Engineer: The surface this nanobody covers takes in an N-terminal loop, a short stretch of strand and nearby helices. It belongs to a HicB family antitoxin from a type II toxin-antitoxin system in Eubacteriales.

Target: MYKSTLQVAYPFIFHKEDNGGYFIESVDVQGAYTEIHENNISQGILLAEEVLGMTLADLIESGEDIPNPTPIENIKVENGFVNMITVDVEKYIRDMTLVKKTKS

Starting binder: QVQLVESGGGLVQAGGSLRLSCVVSGSNFNIAIYGWYRQAPGKQRELVAAINIFGQTEYVDSVKGRFTISKDNAKKTVYLQMNSLKPEDTADYFCNLQSVLNKGEEVWGQGTQVTVSS

Predicted starting complex, target first:
């Protein structure tokens, strides 16, 4: 049996805010955003991974299409930076048995 | 019930091309990992190419640059484009579905024969 990982990376924009924190949002995955109120980038990355994983898992469980990641070189940021956020979506899939026999 | 039906096999001269199709019915097409496997007489079935729900692909080294796996969600069809075919590609080719949400669940097609003559 072929073993595939559900590991994927998406670009997130870290928009710098006046308070020293960041508003952090996915370019591609609608609804995947978070924020940090202080300049703690490692916390921002961890929160982005969590929201990305939960949002992708919801899309998978709902049978919705998964957006392709935008190439990082195509993203322009005015005040902040772009970081690739890697996630293993399997960590966030909550109820694998409920989707087992979906009729189409 | 989930079913996989392969087509597109046949006899082709070395250097030629074929496109295999695998039509999937009876399941959520987009929530599965698809693979093409092949089995030559007297040999074990081997993975040729796979594509996951994110569209990420994997290939056995012997077909890299020559074969391309793809899928069309609207047609519920998985493809294997085989270019620059060699006699050693001769085998029975099988489509495979692996469930993402129910680990260990797997469905096989009946296979389609590819024969490459020199």
């Amino acid at each position: 049996m072929y073993k595939s990982t559900l590991q994927v990376a998406y670009p997130f924009i870290f928009h710098k805010e006046d308070n020293g924190g960041y508003f952090i949002e996915s370019v591609d995955v609608q609804g995947a955003y978070t924020e940090i109120h202080e300049n703690n980038i490692s916390q921002g990355i961890l929160l982005a991974e969590e929201v990305l994983g939960m949002t992708l898992a919801d899309l998978i469980e709902s049978g919705e299409d998964i957006p392709n990641p935008t190439p990082i070189e195509n993203i322009k940021v005015e005040n902040g930076f772009v970081n690739m956020i890697t996630v293993d979506v399997e960590k966030y899939i909550r109820d694998m048995t409920l989707v087992k026999k979906t009729k189409s | 019930q989930v079913q996989l039906v392969e087509s597109g096999g046949g006899l082709v001269q070395a250097g030629g091309s074929l496109r295999l199709s695998c039509v999937v019915s009876g399941s959520n097409f987009n929530i599965a990992i698809y693979g093409w496997y092949r089995q030559a007489p007297g040999k074990q079935r081997e993975l040729v190419a796979a594509i996951n729900i994110f569209g990420q692909t994997e290939y056995v080294d012997s077909v890299k640059g020559r074969f391309t796996i793809s899928k069309d969600n609207a047609k519920k069809t998985v493809y294997l484009q085989m270019n620059s075919l060699k006699p050693e590609d001769t085998a029975d080719y099988f489509c495979n579905l692996q469930s993402v949400l129910n680990k260990g669940e797997e469905v096989w097609g009946q296979g389609t024969q590819v024969t490459v003559s020199s």

Analyst: Every structure and outcome here is computed, so the effects are likely but untested. The starting binder is our first baseline, and numbering is sequential along each chain rather than by an antibody scheme.

Engineer: Does G26I with F54I improve the nanobody's binding, or is it a liability?

Analyst: Binder G26 in CDR1 has no steady partner, while F54 in CDR2 rests against target L6, V8, I66 and V89. The pair is a predicted liability. No reliable pose emerges, but isoleucine, branched near the backbone, may fit that hydrophobic patch poorly.

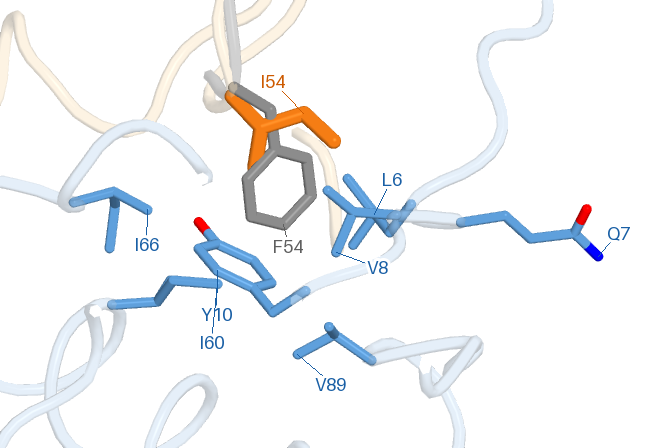
F54I is overlaid on the baseline pose, with the old side chain gray, the new one orange, and target residues including L6, V8 and V89 blue. Dashes in these pictures mark polar contacts in a single prediction; the text goes by what most predictions agree on, which may be fewer bonds.

Engineer: Is the I31M, I53W mutant a stronger binder?

Analyst: Binder I31 in CDR1 touches target I60, and I53 in CDR2 touches target L6 and I60. No, it's predicted to be far weaker. Its placement is uncertain; tryptophan may be too bulky here, though methionine could share the blame.

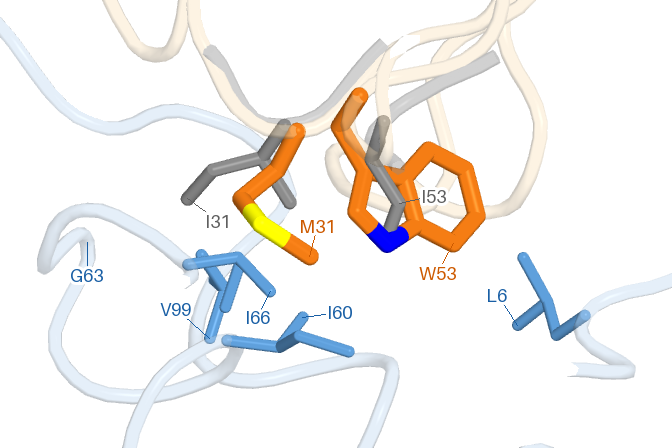
I53W and I31M are overlaid near target L6 and I60.

Engineer: True or false: with N30R, Q56M and E58L, the nanobody no longer binds as well as the baseline.

Analyst: Binder N30 and Q56 hydrogen-bond to the target backbone at G63 and Q7, respectively, and binder E58 bonds to target Y2. True, predicted binding is much poorer. The new contacts are unresolved, but disrupting those hydrogen bonds is a plausible cause.

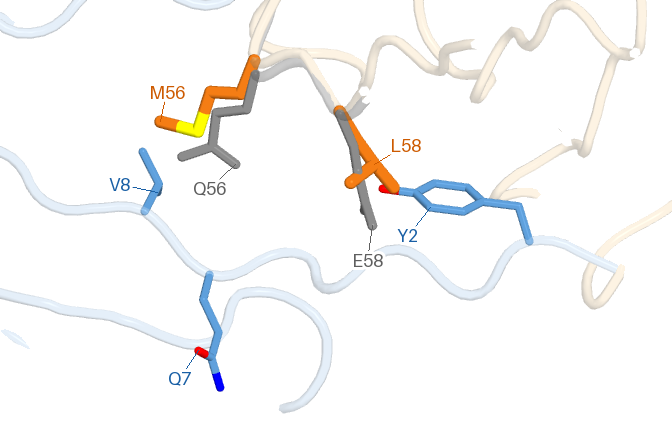
Q56M and E58L are overlaid beside target Y2, Q7 and V8.

Engineer: What is the net effect of Q98E and L101F in CDR3?

Analyst: Binder Q98 lies against target M1 and Y2 and hydrogen-bonds to the latter's backbone; L101 grazes target I93, M96 and T97. A net loss is predicted, with no dependable pose. Glutamate lacks glutamine's hydrogen-bond donor, which may matter here.

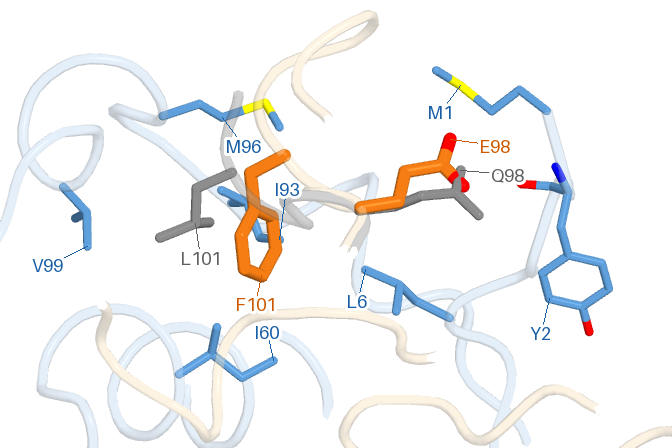
Q98E and L101F are overlaid near target M1, Y2 and I93.

Engineer: Do F54W and Q98Y help binding, or hurt it?

Analyst: Binder F54 sits in the hydrophobic patch, and Q98 holds the target's N-terminus. Together the mutations badly hurt predicted binding. The geometry is unclear, but larger rings might crowd either site.

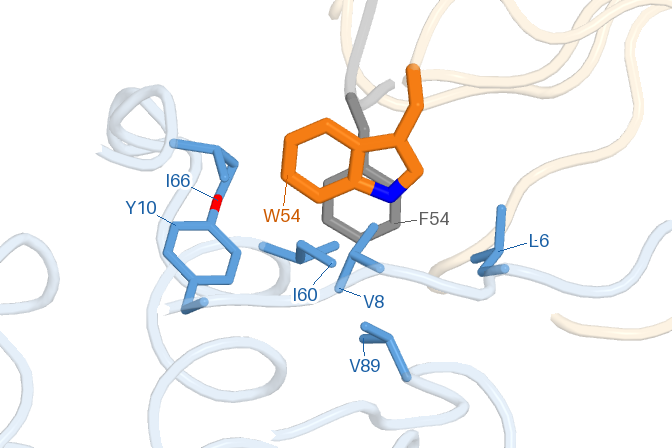
F54W is shown with target L6, V8, I66 and V89.

Engineer: Does the N28T, Q98G mutant bind more strongly?

Analyst: Binder N28 in CDR1 makes no lasting contact, whereas Q98 meets target M1 and Y2. No, it's expected to be weaker. It has no settled pose, and losing the glutamine side chain seems the likelier cause.

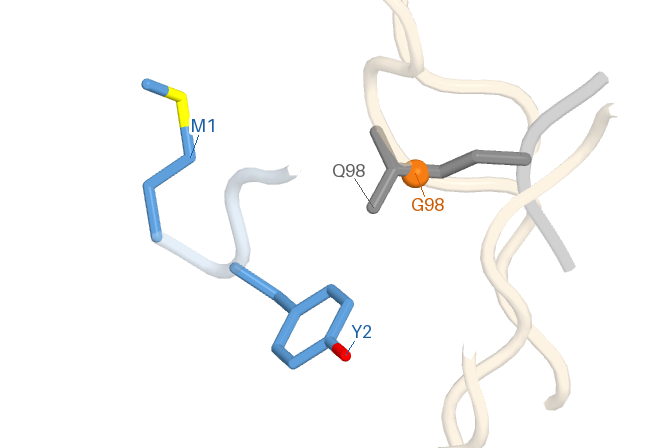
Q98G is shown with target M1 and Y2.

Engineer: True or false: G26S, I33V and F54Y leave binding below the baseline.

Analyst: Binder G26 has no regular partner, I33 in CDR1 touches target Y2 and S4, and F54 occupies the patch. True, it's predicted to bind less well. Without a trustworthy pose, I can only suggest that tyrosine's hydroxyl is costly to bury.

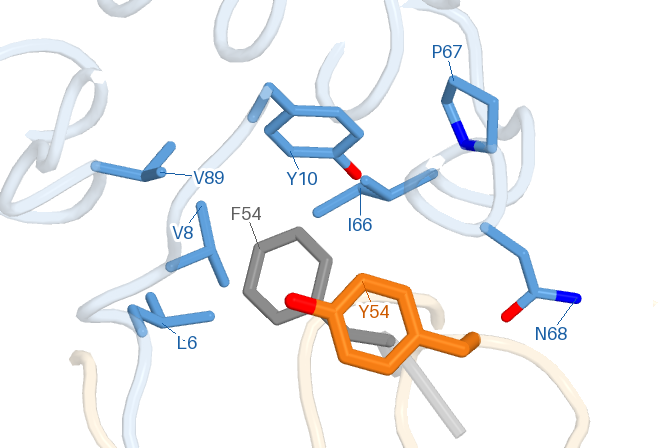
F54Y appears among target L6, V8, I66 and V89.

Engineer: What do G26L, S27H and F54W do to binding overall?

Analyst: Of these binder positions, only F54 has steady contacts, in the hydrophobic patch. The computed result is a large loss, with no clear pose. A second setback involving F54W suggests that tryptophan is too big, though neither mutant isolates it.

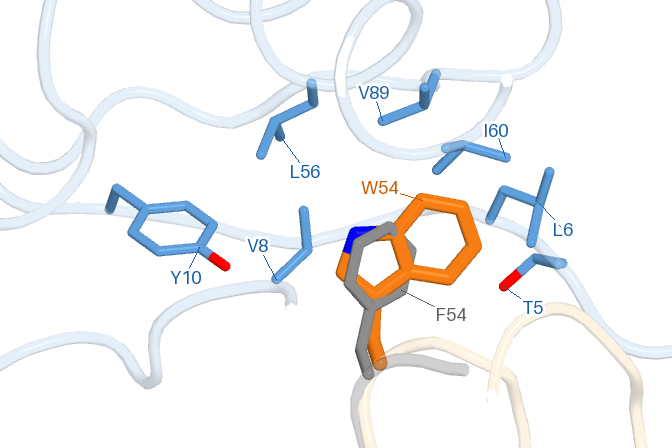
F54W is overlaid among target L6, V8, I60 and V89.

Engineer: Are N30E, F54R and G104E an improvement or a liability?

Analyst: Binder N30 bonds to the backbone of target G63, F54 covers the patch, and G104 in CDR3 brushes target M1. They're a severe predicted liability. The arrangement is uncertain, but burying arginine's charge among nonpolar groups is probably expensive.

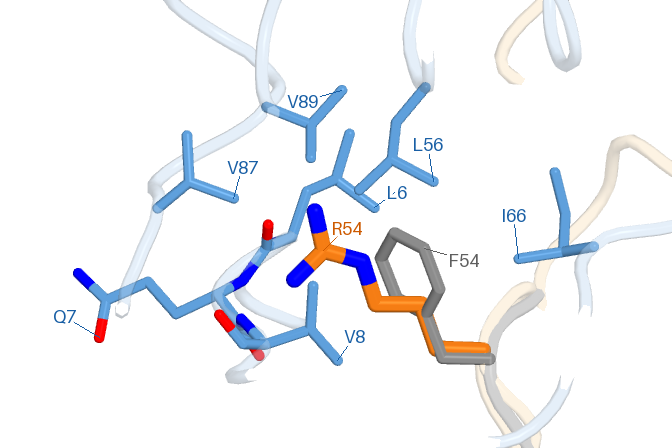
F54R is overlaid among target L6, V8, I66 and V89.

Engineer: Is the I53P, E58D mutant a stronger binder?

Analyst: Binder I53 leans on target L6 and I60, while E58 touches and hydrogen-bonds to target Y2. Yes, it's predicted to be stronger, and both mutations enter the baseline. The new residues keep those contacts. Binder I31 now reaches target E61, and F54 adds target L56 and I60. Proline may stiffen CDR2, and the shorter aspartate may let it sit closer, but their contributions can't be separated.

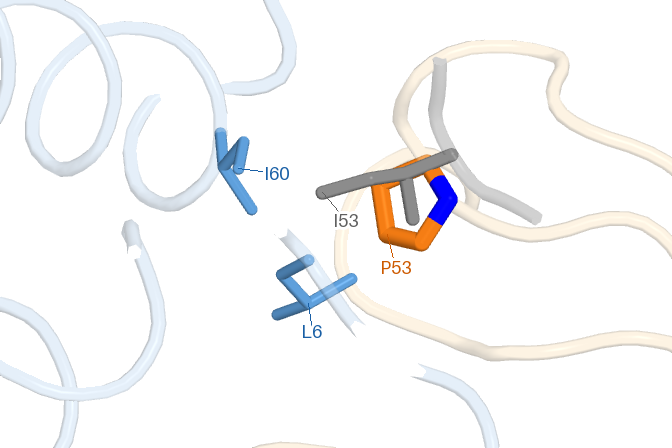
I53P is shown with target L6 and I60.

Engineer: True or false: with I33V, F54I and E106A, binding falls short of this new baseline.

Analyst: Binder I33 meets target Y2 and S4, F54 spans the wider patch, and E106 in CDR3 touches target M1. True, predicted binding falls far short. No firm pose results; trimming contacts with the target's N-terminal loop may compound an awkward isoleucine fit.

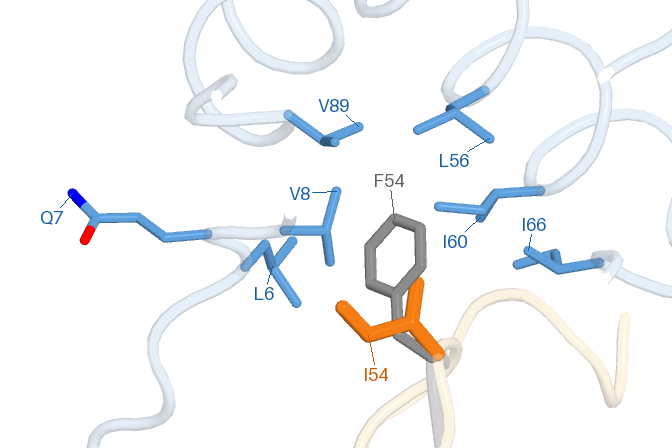
F54I is overlaid near target L6, V8, L56 and I60.

Engineer: What is the net effect of P53V, F54W and L101Q?

Analyst: Binder P53 and F54 share target L6 and I60 within the patch, and L101 rests on target I93 and T97. A large net loss is predicted. The contacts are unresolved, and tryptophan's bulk, the missing proline or the polar glutamine could each contribute.

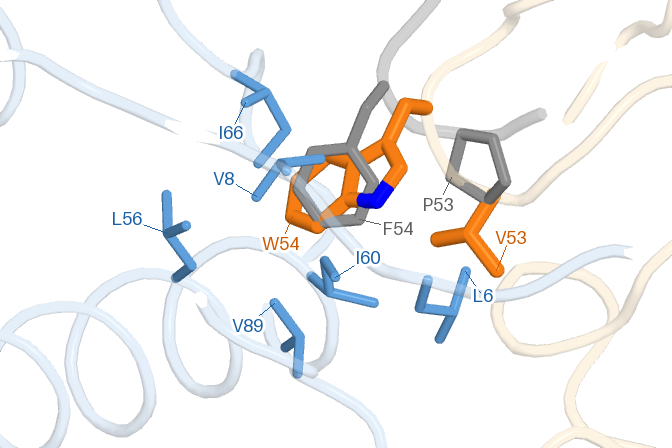
F54W and P53V appear with target L6, V8 and I60.

Engineer: Do F54N and L101F improve binding, or impair it?

Analyst: Binder F54 fills the patch, and L101 contacts the target helix at I93 and T97. They sharply impair predicted binding. The mutant can't be placed reliably, but small, polar asparagine probably covers the patch poorly.

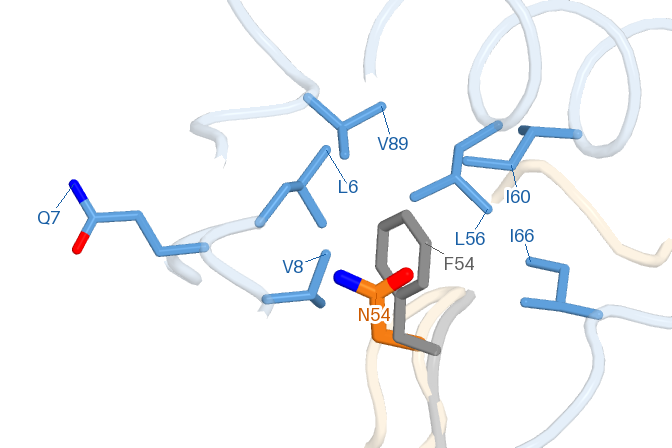
F54N is overlaid near target L6, V8, I60 and V89.

Engineer: Does the I31K, F54K mutant bind more tightly?

Analyst: Binder I31 touches target E61, and F54 lies among the patch's nonpolar side chains. No, it's expected to bind far more weakly. There is no convincing pose, and any attraction to target E61 may be outweighed by putting a charge in the patch.

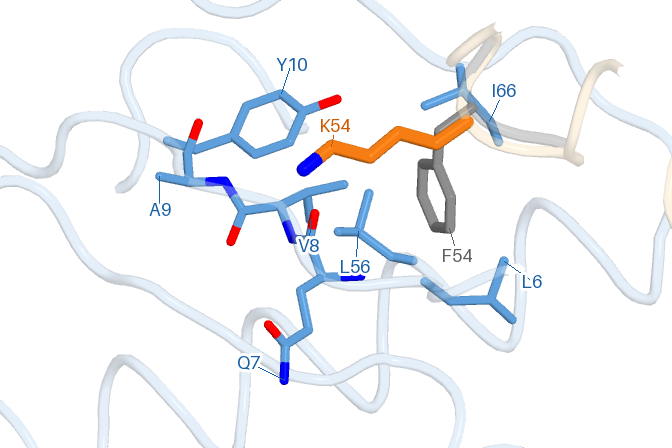
F54K is overlaid near target L6, V8, L56 and I66.

Engineer: True or false: with I33T, F54L and V100W, the nanobody no longer matches the baseline's binding.

Analyst: Binder I33 touches target Y2 and S4, F54 occupies the patch, and V100 in CDR3 only skims target L6 and I93. False; it's predicted to bind better, and all three mutations carry forward.

Binder T33 touches and hydrogen-bonds to target S4, L54 keeps target L6, V8, I60 and V89, and W100 spreads over target S4, T5, L6 and E90. Binder N52 loses its hydrogen bond to target S4, and Q98 its contact with target M1, while K103 escapes the like charge of target R94. Leucine may preserve enough hydrophobic fit while tryptophan adds surface, though no single mutation can take the credit.

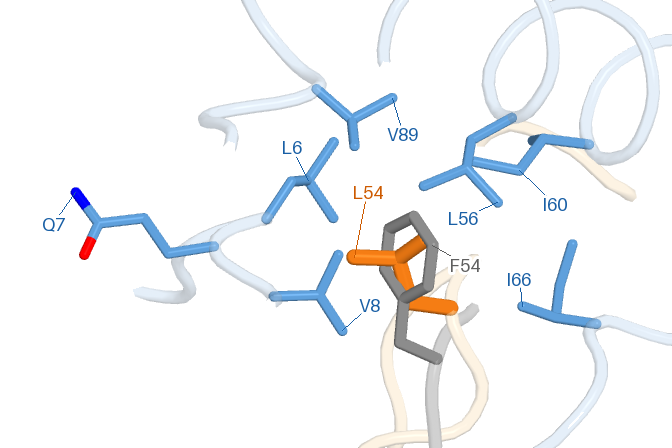
F54L is shown with target L6, V8, I60 and V89.

Engineer: What is the net effect of adding T33M and N52K?

Analyst: Binder T33 bonds to target S4, while N52 in CDR2 bonds to the backbone of target T5 and touches target L6. The prediction is a large loss, with an uncertain pose. Long side chains may not fit so close to this target loop.

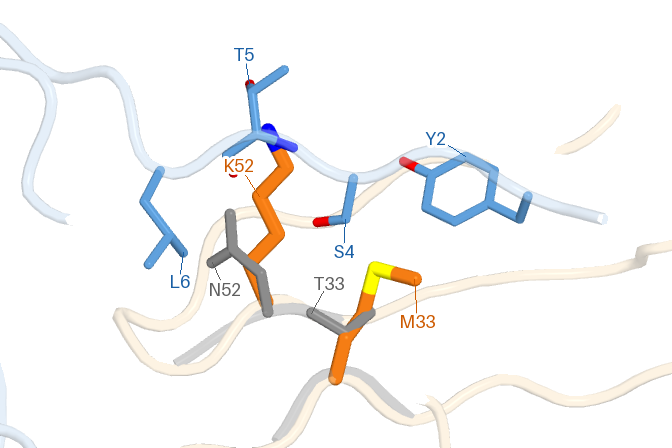
T33M and N52K are overlaid beside target Y2, S4, T5 and L6.

Engineer: Does N28D with N52D improve binding, or is it a liability?

Analyst: Binder N28 has no steady partner, and N52 meets target T5 and L6. The pair improves predicted binding and joins the baseline. Binder D28 still has no steady partner, and D52 keeps target L6 but loses the backbone bond. Binder Q98 gains contact with target Y2, and K103 forms a salt bridge with target E90, though it again approaches target R94. Binder T33 lets go of target S4, and Q56 loses its bond to target Q7. These mixed changes don't clearly explain the gain.

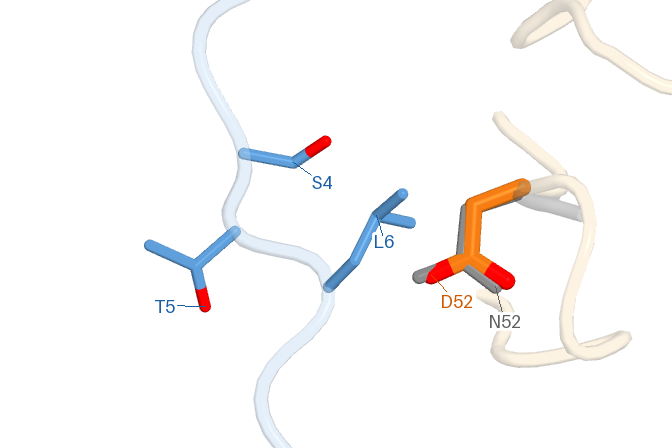
N52D is shown with target S4, T5 and L6.

Engineer: Which design comes out best overall?

Analyst: The one carrying N28D, I33T, N52D, I53P, F54L, E58D and V100W. It's predicted to bind far better than the start, with moderate confidence in its interface.

Final binder: QVQLVESGGGLVQAGGSLRLSCVVSGSDFNIATYGWYRQAPGKQRELVAAIDPLGQTDYVDSVKGRFTISKDNAKKTVYLQMNSLKPEDTADYFCNLQSWLNKGEEVWGQGTQVTVSS

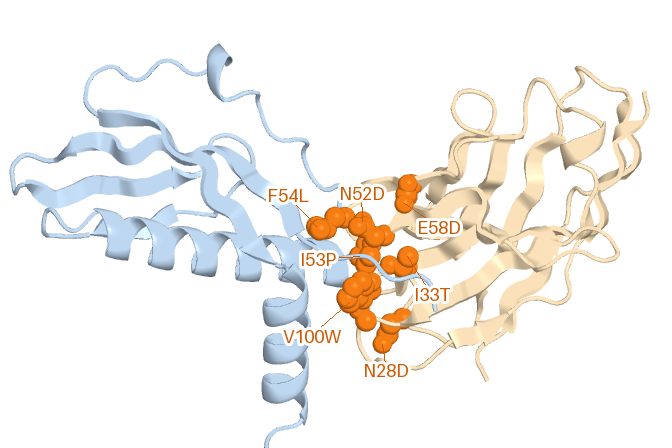
The final complex shows the target in pale blue and the binder in pale orange, with side chains that differ from the start as orange spheres.

Engineer: So what does this target want from a binder?

Analyst: The predictions favor moderately sized nonpolar side chains on the hydrophobic patch: binder P53 against target L6 and I60, and leucine or phenylalanine at 54, reaching target V8, I66 and V89 as well. Target Y2 is a second anchor, surrounded by binder T33, L47 and A50, with hydrogen bonds from a short acid at 58 and glutamine at 98. Binder position 100 has room for a large aromatic, while L101 meets target T97 and K103 pairs with target E90.

The predictions argue against charged, polar, beta-branched or oversized residues at binder 54, bulk at 53, long side chains at 33 and 52, and replacing Q98. Because every mutant combines mutations, each of these preferences remains an inference.